# Side chains at the interface of a minibinder and a Microbulbifer N-acetyltransferase

The surface covered on the target, an N-acetyltransferase from Microbulbifer, consisted of several strands and their neighbouring loops. It presented a mixture of aromatic, aliphatic and charged side chains. A 92-residue minibinder lay across it, making contact through helix 4, part of helix 3 and the loop between them.

Target sequence: MDIRQAIESDLEGMWSLFSVVRNRGDLPFSHKISREVFSAQWLNDDLQTYVTEELPHLLGVYKLGVNFPGIHSHVATANFLVHTDVRDRGVDRALVQHAVARAQDAGYLEMQFNYVPSDNEPVITLYTELGFTIIKTLDRAFTDPLGRLQDAYVMQRFLQ

Starting binder sequence: MKFFKDKIEDLKKLKEEYSKLGESELVEELDKLIKLFEEVVKKGKITSEEIKEGEKIVDKAKEIAKKIPNREDVLNNLTEIELKLFKVEAHR

All structures and outcomes here were computed, and none was measured. Each candidate was made from the best design so far and compared with it.

## The middle of helix 4 and its neighbour, helix 3

Under L83N, predicted affinity for the target went down sharply. Leu83, in helix 4 of the binder, had rested against the target's Asn114, Tyr115 and Leu138. With asparagine there, the binder could not be placed reliably. A polar amide probably suited this largely nonpolar spot poorly, since burying it costs hydrogen bonds to water.

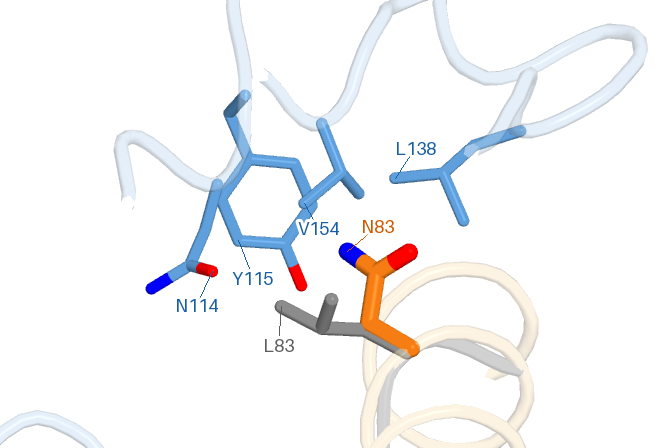
L83N laid onto the earlier pose, with the old side chain in gray, the new one in orange, and target residues Asn114, Tyr115, Leu138 and Val154 in blue. Only one of the repeated predictions is pictured each time, with dashes for its possible hydrogen bonds; only those that persist from model to model count as bonds in the text.

With the starting design as the baseline, K62L greatly lowered predicted affinity. Lys62, in the binder's helix 3, had donated a hydrogen bond to the backbone of target Asp139. The candidate gave no dependable pose to inspect, but a leucine side chain has no donor, so loss of that bond was a likely cause.

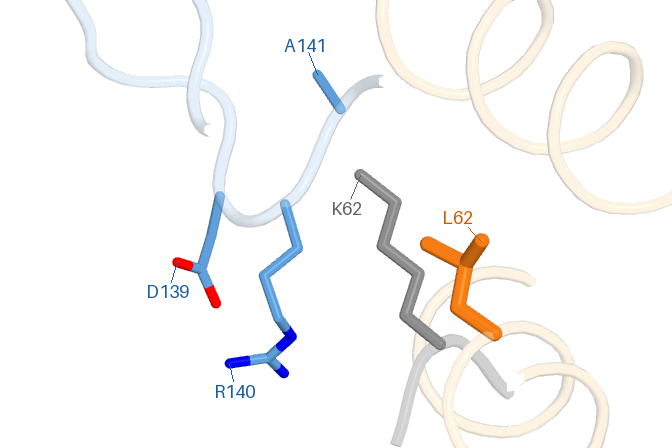
K62L beside target residues Asp139, Arg140 and Ala141.

## Along the face of helix 4

For the candidate combining N76M, K84L and F86D, the computed strength of binding stayed about the same. Binder Met76 lay against target Phe29, which asparagine had only grazed, and Leu84 made fuller contact with target Phe68 and reached Ile71. At binder position 86, packing on the target's Ile135 and Lys136 gave way to a salt bridge with Lys136.

The pose also shifted, and binder Lys66 took over from Lys62 in bonding to the backbone of target Asp139. Gains and losses may have cancelled, but their shares could not be separated. None of these substitutions was kept.

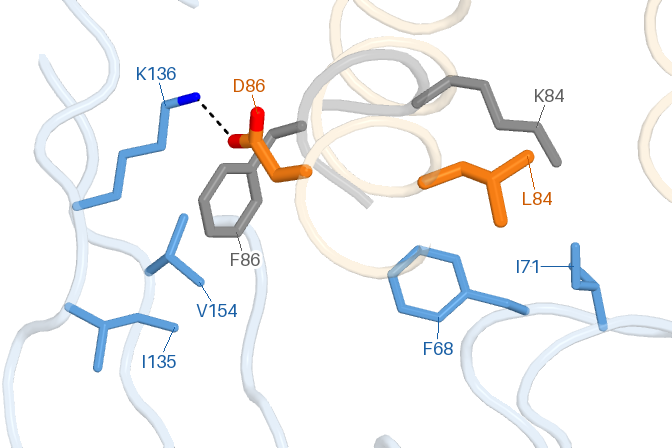
F86D and K84L with target residues Phe68, Ile71, Ile135 and Lys136.

K87F was predicted to make a much better binder. The binder's lysine had formed hydrogen bonds with target Asn67, whereas phenylalanine settled among the target's Phe68, His72, Val75 and Gln112. Nearby, binder Leu83, Lys84 and His91 gained packing, although Val88 lost its contact with target Phe68. The ring probably buried this partly aromatic patch more effectively than a flexible, charged chain could. K87F was carried forward.

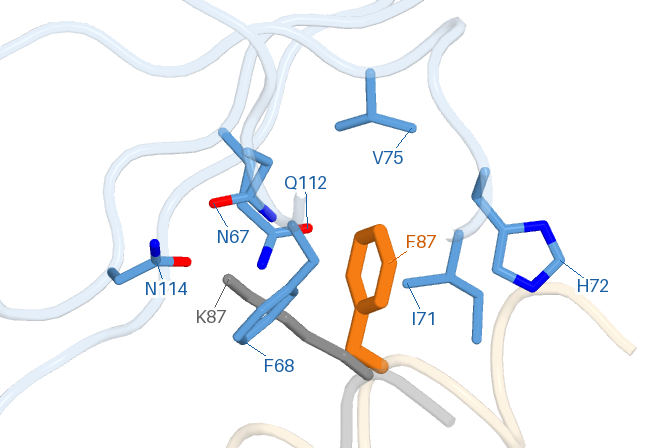
K87F among target residues Asn67, Phe68, His72, Val75 and Gln112.

In silico, the E80F candidate's affinity was on par with the best design so far. Binder Glu80 had only brushed target Tyr115, and the new ring leaned on target Phe68. An added hydrophobic contact thus brought no evident benefit, and the substitution was set aside.

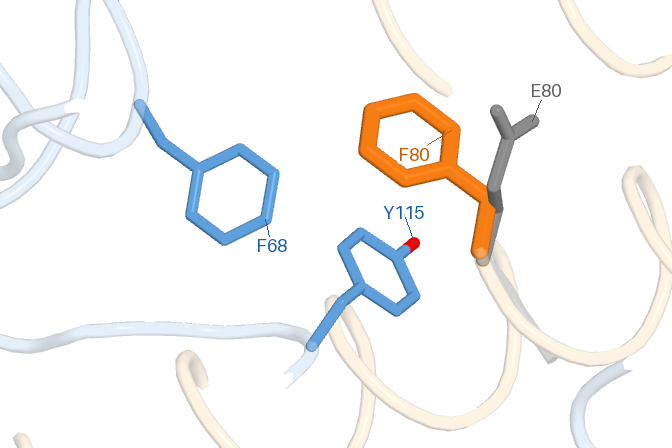
E80F near target residues Phe68 and Tyr115.

## Around the target's Ile135 to Arg140 segment

Under F86K, modelled affinity fell steeply. Binder Phe86 had covered target Ile135 and Lys136, and the lysine candidate had no trustworthy pose. Aspartate had been tolerated here, albeit alongside other substitutions, so losing the ring may not have been the whole problem. Placing a positive charge beside target Lys136 probably contributed.

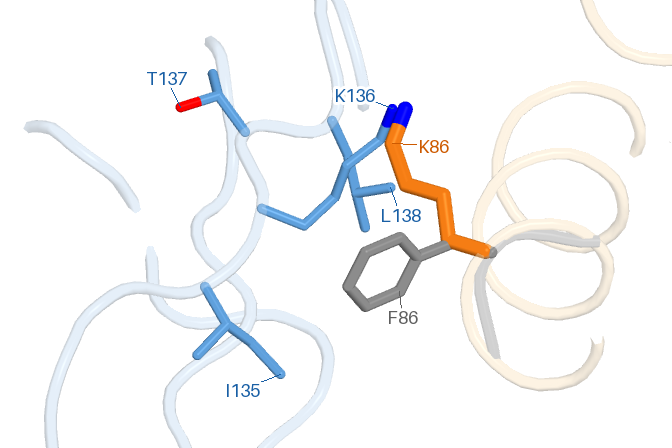
F86K laid onto the earlier pose, beside target residues Ile135, Lys136, Thr137 and Leu138.

Against the best design so far, E82I lowered predicted affinity. Binder Glu82 had lain along the target's Lys136 and Leu138, but isoleucine scarcely reached either, and binder Leu83 also lost contact with Leu138. Glutamate can pack through its methylene groups, and the shorter, branched isoleucine seemed to fit less well despite being more hydrophobic.

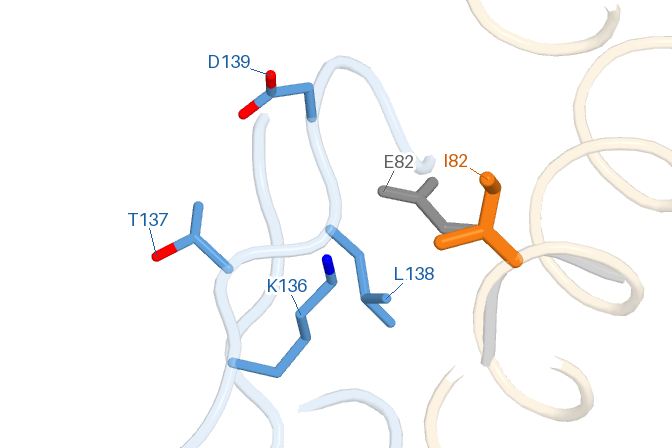
E82I with target residues Lys136, Thr137, Leu138 and Asp139.

For the K62M candidate, the expected strength of binding shrank greatly. Methionine made no lasting contact with the target, and a new salt bridge from binder Glu82 to target Lys136 did not compensate. Methionine resembles lysine in shape but lacks its amino group. Together with K62L, this suggested that the bond to the backbone of target Asp139 was what mattered.

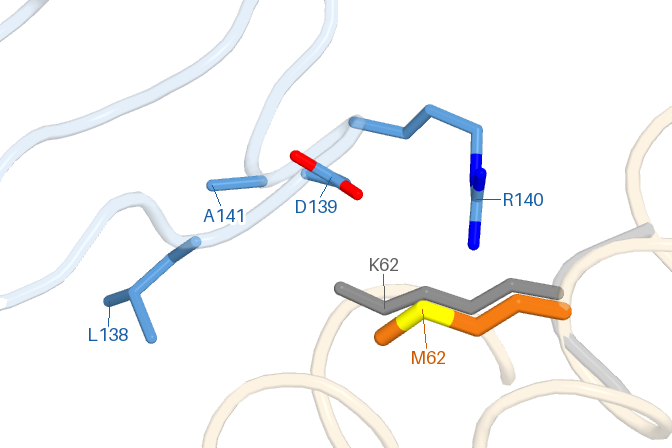
K62M beside target residues Leu138, Asp139, Arg140 and Ala141.

K66S gave what was expected to be a better binder. Lys66, in the binder's helix 3, had sat close to the similarly charged target Arg140, while the small, neutral serine only skimmed the target's Arg140 and Leu149. Relief of repulsion was the likely explanation, even though the salt bridge from binder Glu63 to Arg140 disappeared. K66S was retained alongside K87F.

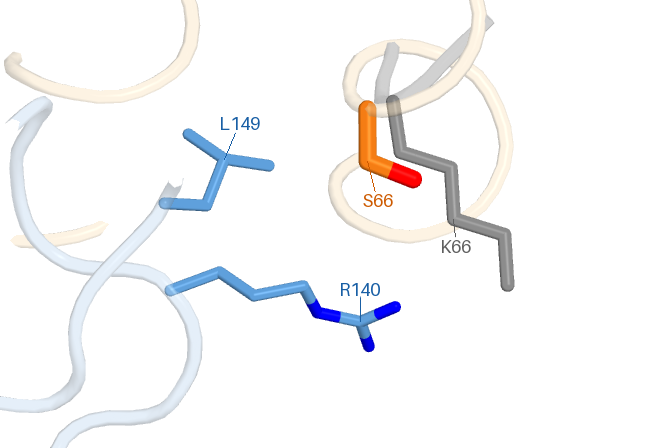
K66S near target residues Arg140 and Leu149.

## The end of helix 4 and the binder's connecting loop

In silico, the K84Y candidate's affinity improved over the best design so far. Both side chains at binder position 84 touched the target's Phe68 and Ile71, so the partners were unchanged. A broad aromatic ring probably matched these nonpolar loop residues better than lysine did. Binder Phe87 also gained contact with target Asn67, while binder His91 lost a backbone hydrogen bond to target His72. K84Y was kept.

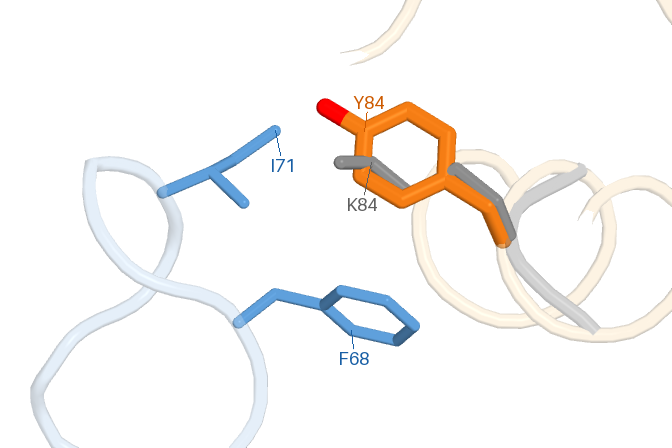
K84Y against target residues Phe68 and Ile71.

Under K62E, R71N and H91R together, predicted affinity dropped a long way. Binder Glu62 could not donate the bond to the backbone of target Asp139, and it brought negative charge near that acidic residue. In the binder's loop, Arg71 had bonded to the backbone of target Gly147 and rested on Leu149; asparagine bonded to target Thr143 instead.

Binder Arg91 turned a hydrogen bond with target Glu110 into a salt bridge and kept contact with target His72, but lost Val75. The earlier results at position 62 made K62E a plausible cause, although this candidate did not isolate it.

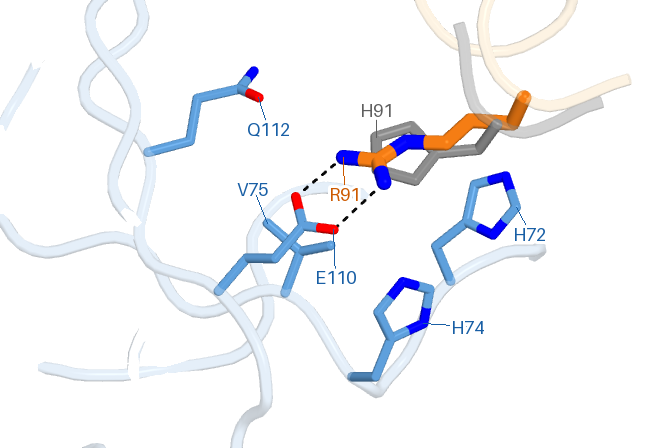
H91R with target residues His72, Val75 and Glu110.

With the best design so far as the baseline, E63G, R71A and F86P together greatly reduced computed affinity. Binder position 63 hardly met target Arg140 before or after, while Ala71 lost the arginine's hold on the target. Binder Pro86 kept contact with target Lys136 but not Ile135. Elsewhere, binder Thr79 left target Tyr115, and binder Ser66 gained a hydrogen bond to Arg140. Glycine and proline both tend to destabilize helices, so weakened structure may have added to the lost contacts.

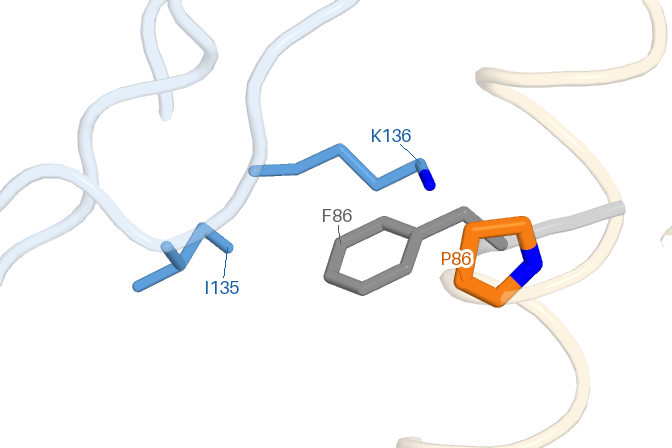
F86P beside target residues Ile135 and Lys136.

For the F87L candidate, the modelled strength of binding shrank. Leucine still reached the target's Phe68 and His72, but no longer Asn67, Val75 or Gln112. Binder His91 also lost its contacts with target Val75 and Glu110, and binder Glu82 parted from target Lys136. Hydrophobicity alone seemed insufficient at position 87, where the larger, flat ring spanned more of the patch. Phenylalanine stayed.

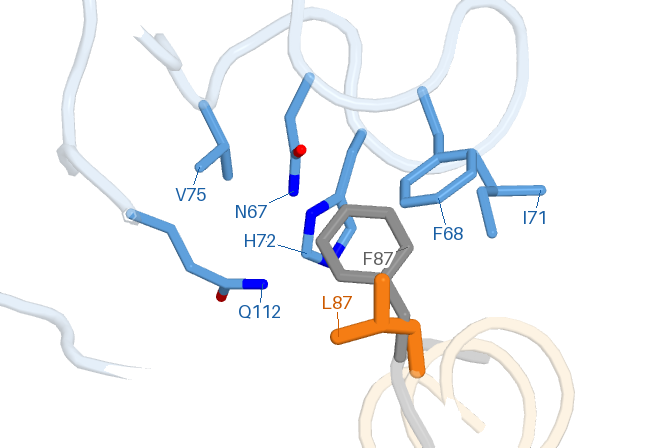
F87L among target residues Asn67, Phe68, His72, Val75 and Gln112.

## The start of helix 4 and the target's Leu149

L75I, N76K and E80Q together were predicted to make a better binder. Binder Ile75 sat against the target's Ala141 and Leu149, which leucine had only grazed. Binder Lys76 kept the asparagine's contact with target Phe29, and Gln80 remained at the fringe of target Tyr115. Binder Thr79 gained packing on Phe29 and a hydrogen bond to the backbone of Ala141. This stretch of helix appeared to seat more closely, but no single substitution could be credited. All three were carried forward.

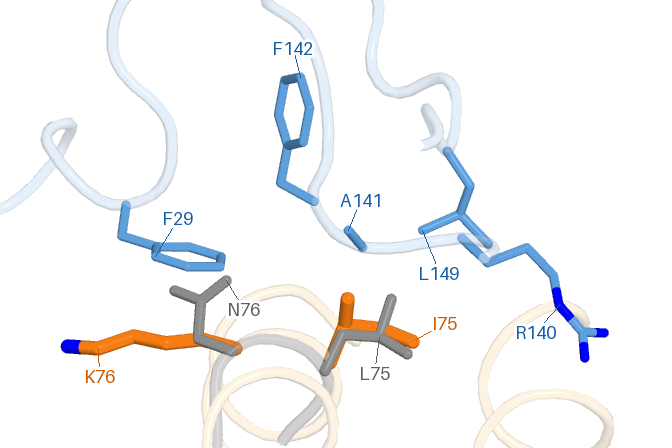
L75I and N76K with target residues Phe29, Ala141 and Leu149.

In silico, the R71L candidate's affinity was about level with the best design so far. Leucine in the binder's loop gave up the hydrogen bond to the backbone of target Gly147, stayed against target Leu149 and added contact with Thr143. The new packing may have offset the lost bond. Arginine was retained.

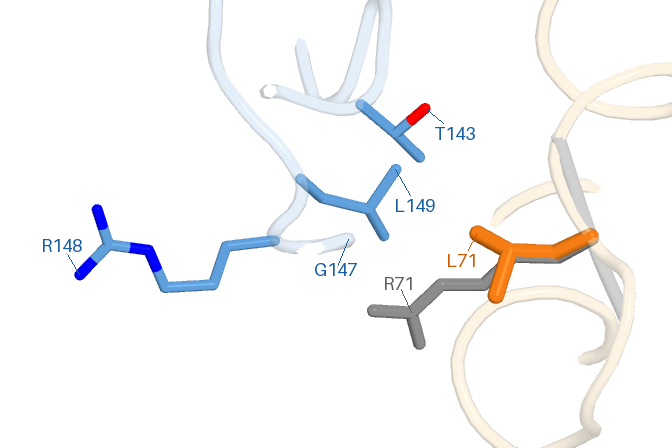
R71L near target residues Thr143, Gly147 and Leu149.

## The whole interface

The best design overall carried K66S, L75I, N76K, E80Q, K84Y and K87F. It had a confidently modelled interface and was predicted to bind far better than the start.

Final binder sequence: MKFFKDKIEDLKKLKEEYSKLGESELVEELDKLIKLFEEVVKKGKITSEEIKEGEKIVDKAKEIASKIPNREDVIKNLTQIELYLFFVEAHR

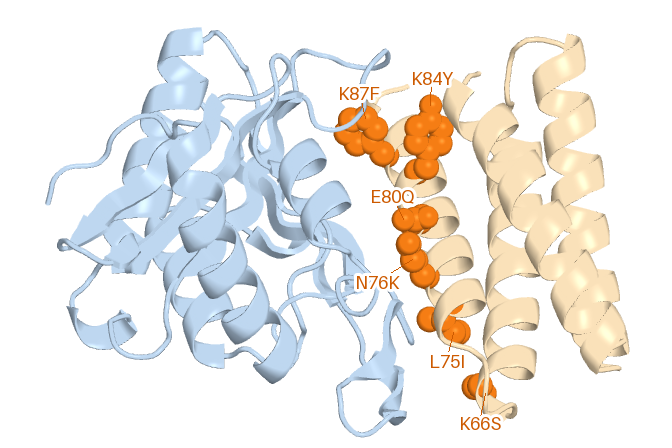
The final complex, with the target in pale blue, the binder in pale orange and the side chains that differ from the start as orange spheres.

The predictions favored a nonpolar face on binder helix 4. It had leucine at 83 against target Tyr115 and Leu138, tyrosine at 84 over target Phe68 and Ile71, and phenylalanine at 87 spanning target Phe68, His72 and Val75. Binder Glu82 and Phe86 suited the strand holding target Ile135 to Leu138, and binder Ile75, Lys76 and Gln80 were favored as a group. On helix 3, the predictions favored lysine at 62 as a donor to the target backbone, and a small, neutral residue at 66. Binder position 71 accepted arginine or leucine, and position 80 tolerated varied side chains.

The choices to avoid in the binder, by the same predictions, were a side chain without a donor at 62, positive charge at 66 or 86, a shorter branched residue at 82, a small polar residue at 83, and lysine or leucine in place of the ring at 87. Glycine and proline within the contacting helices also looked risky, although they were tested only in combination.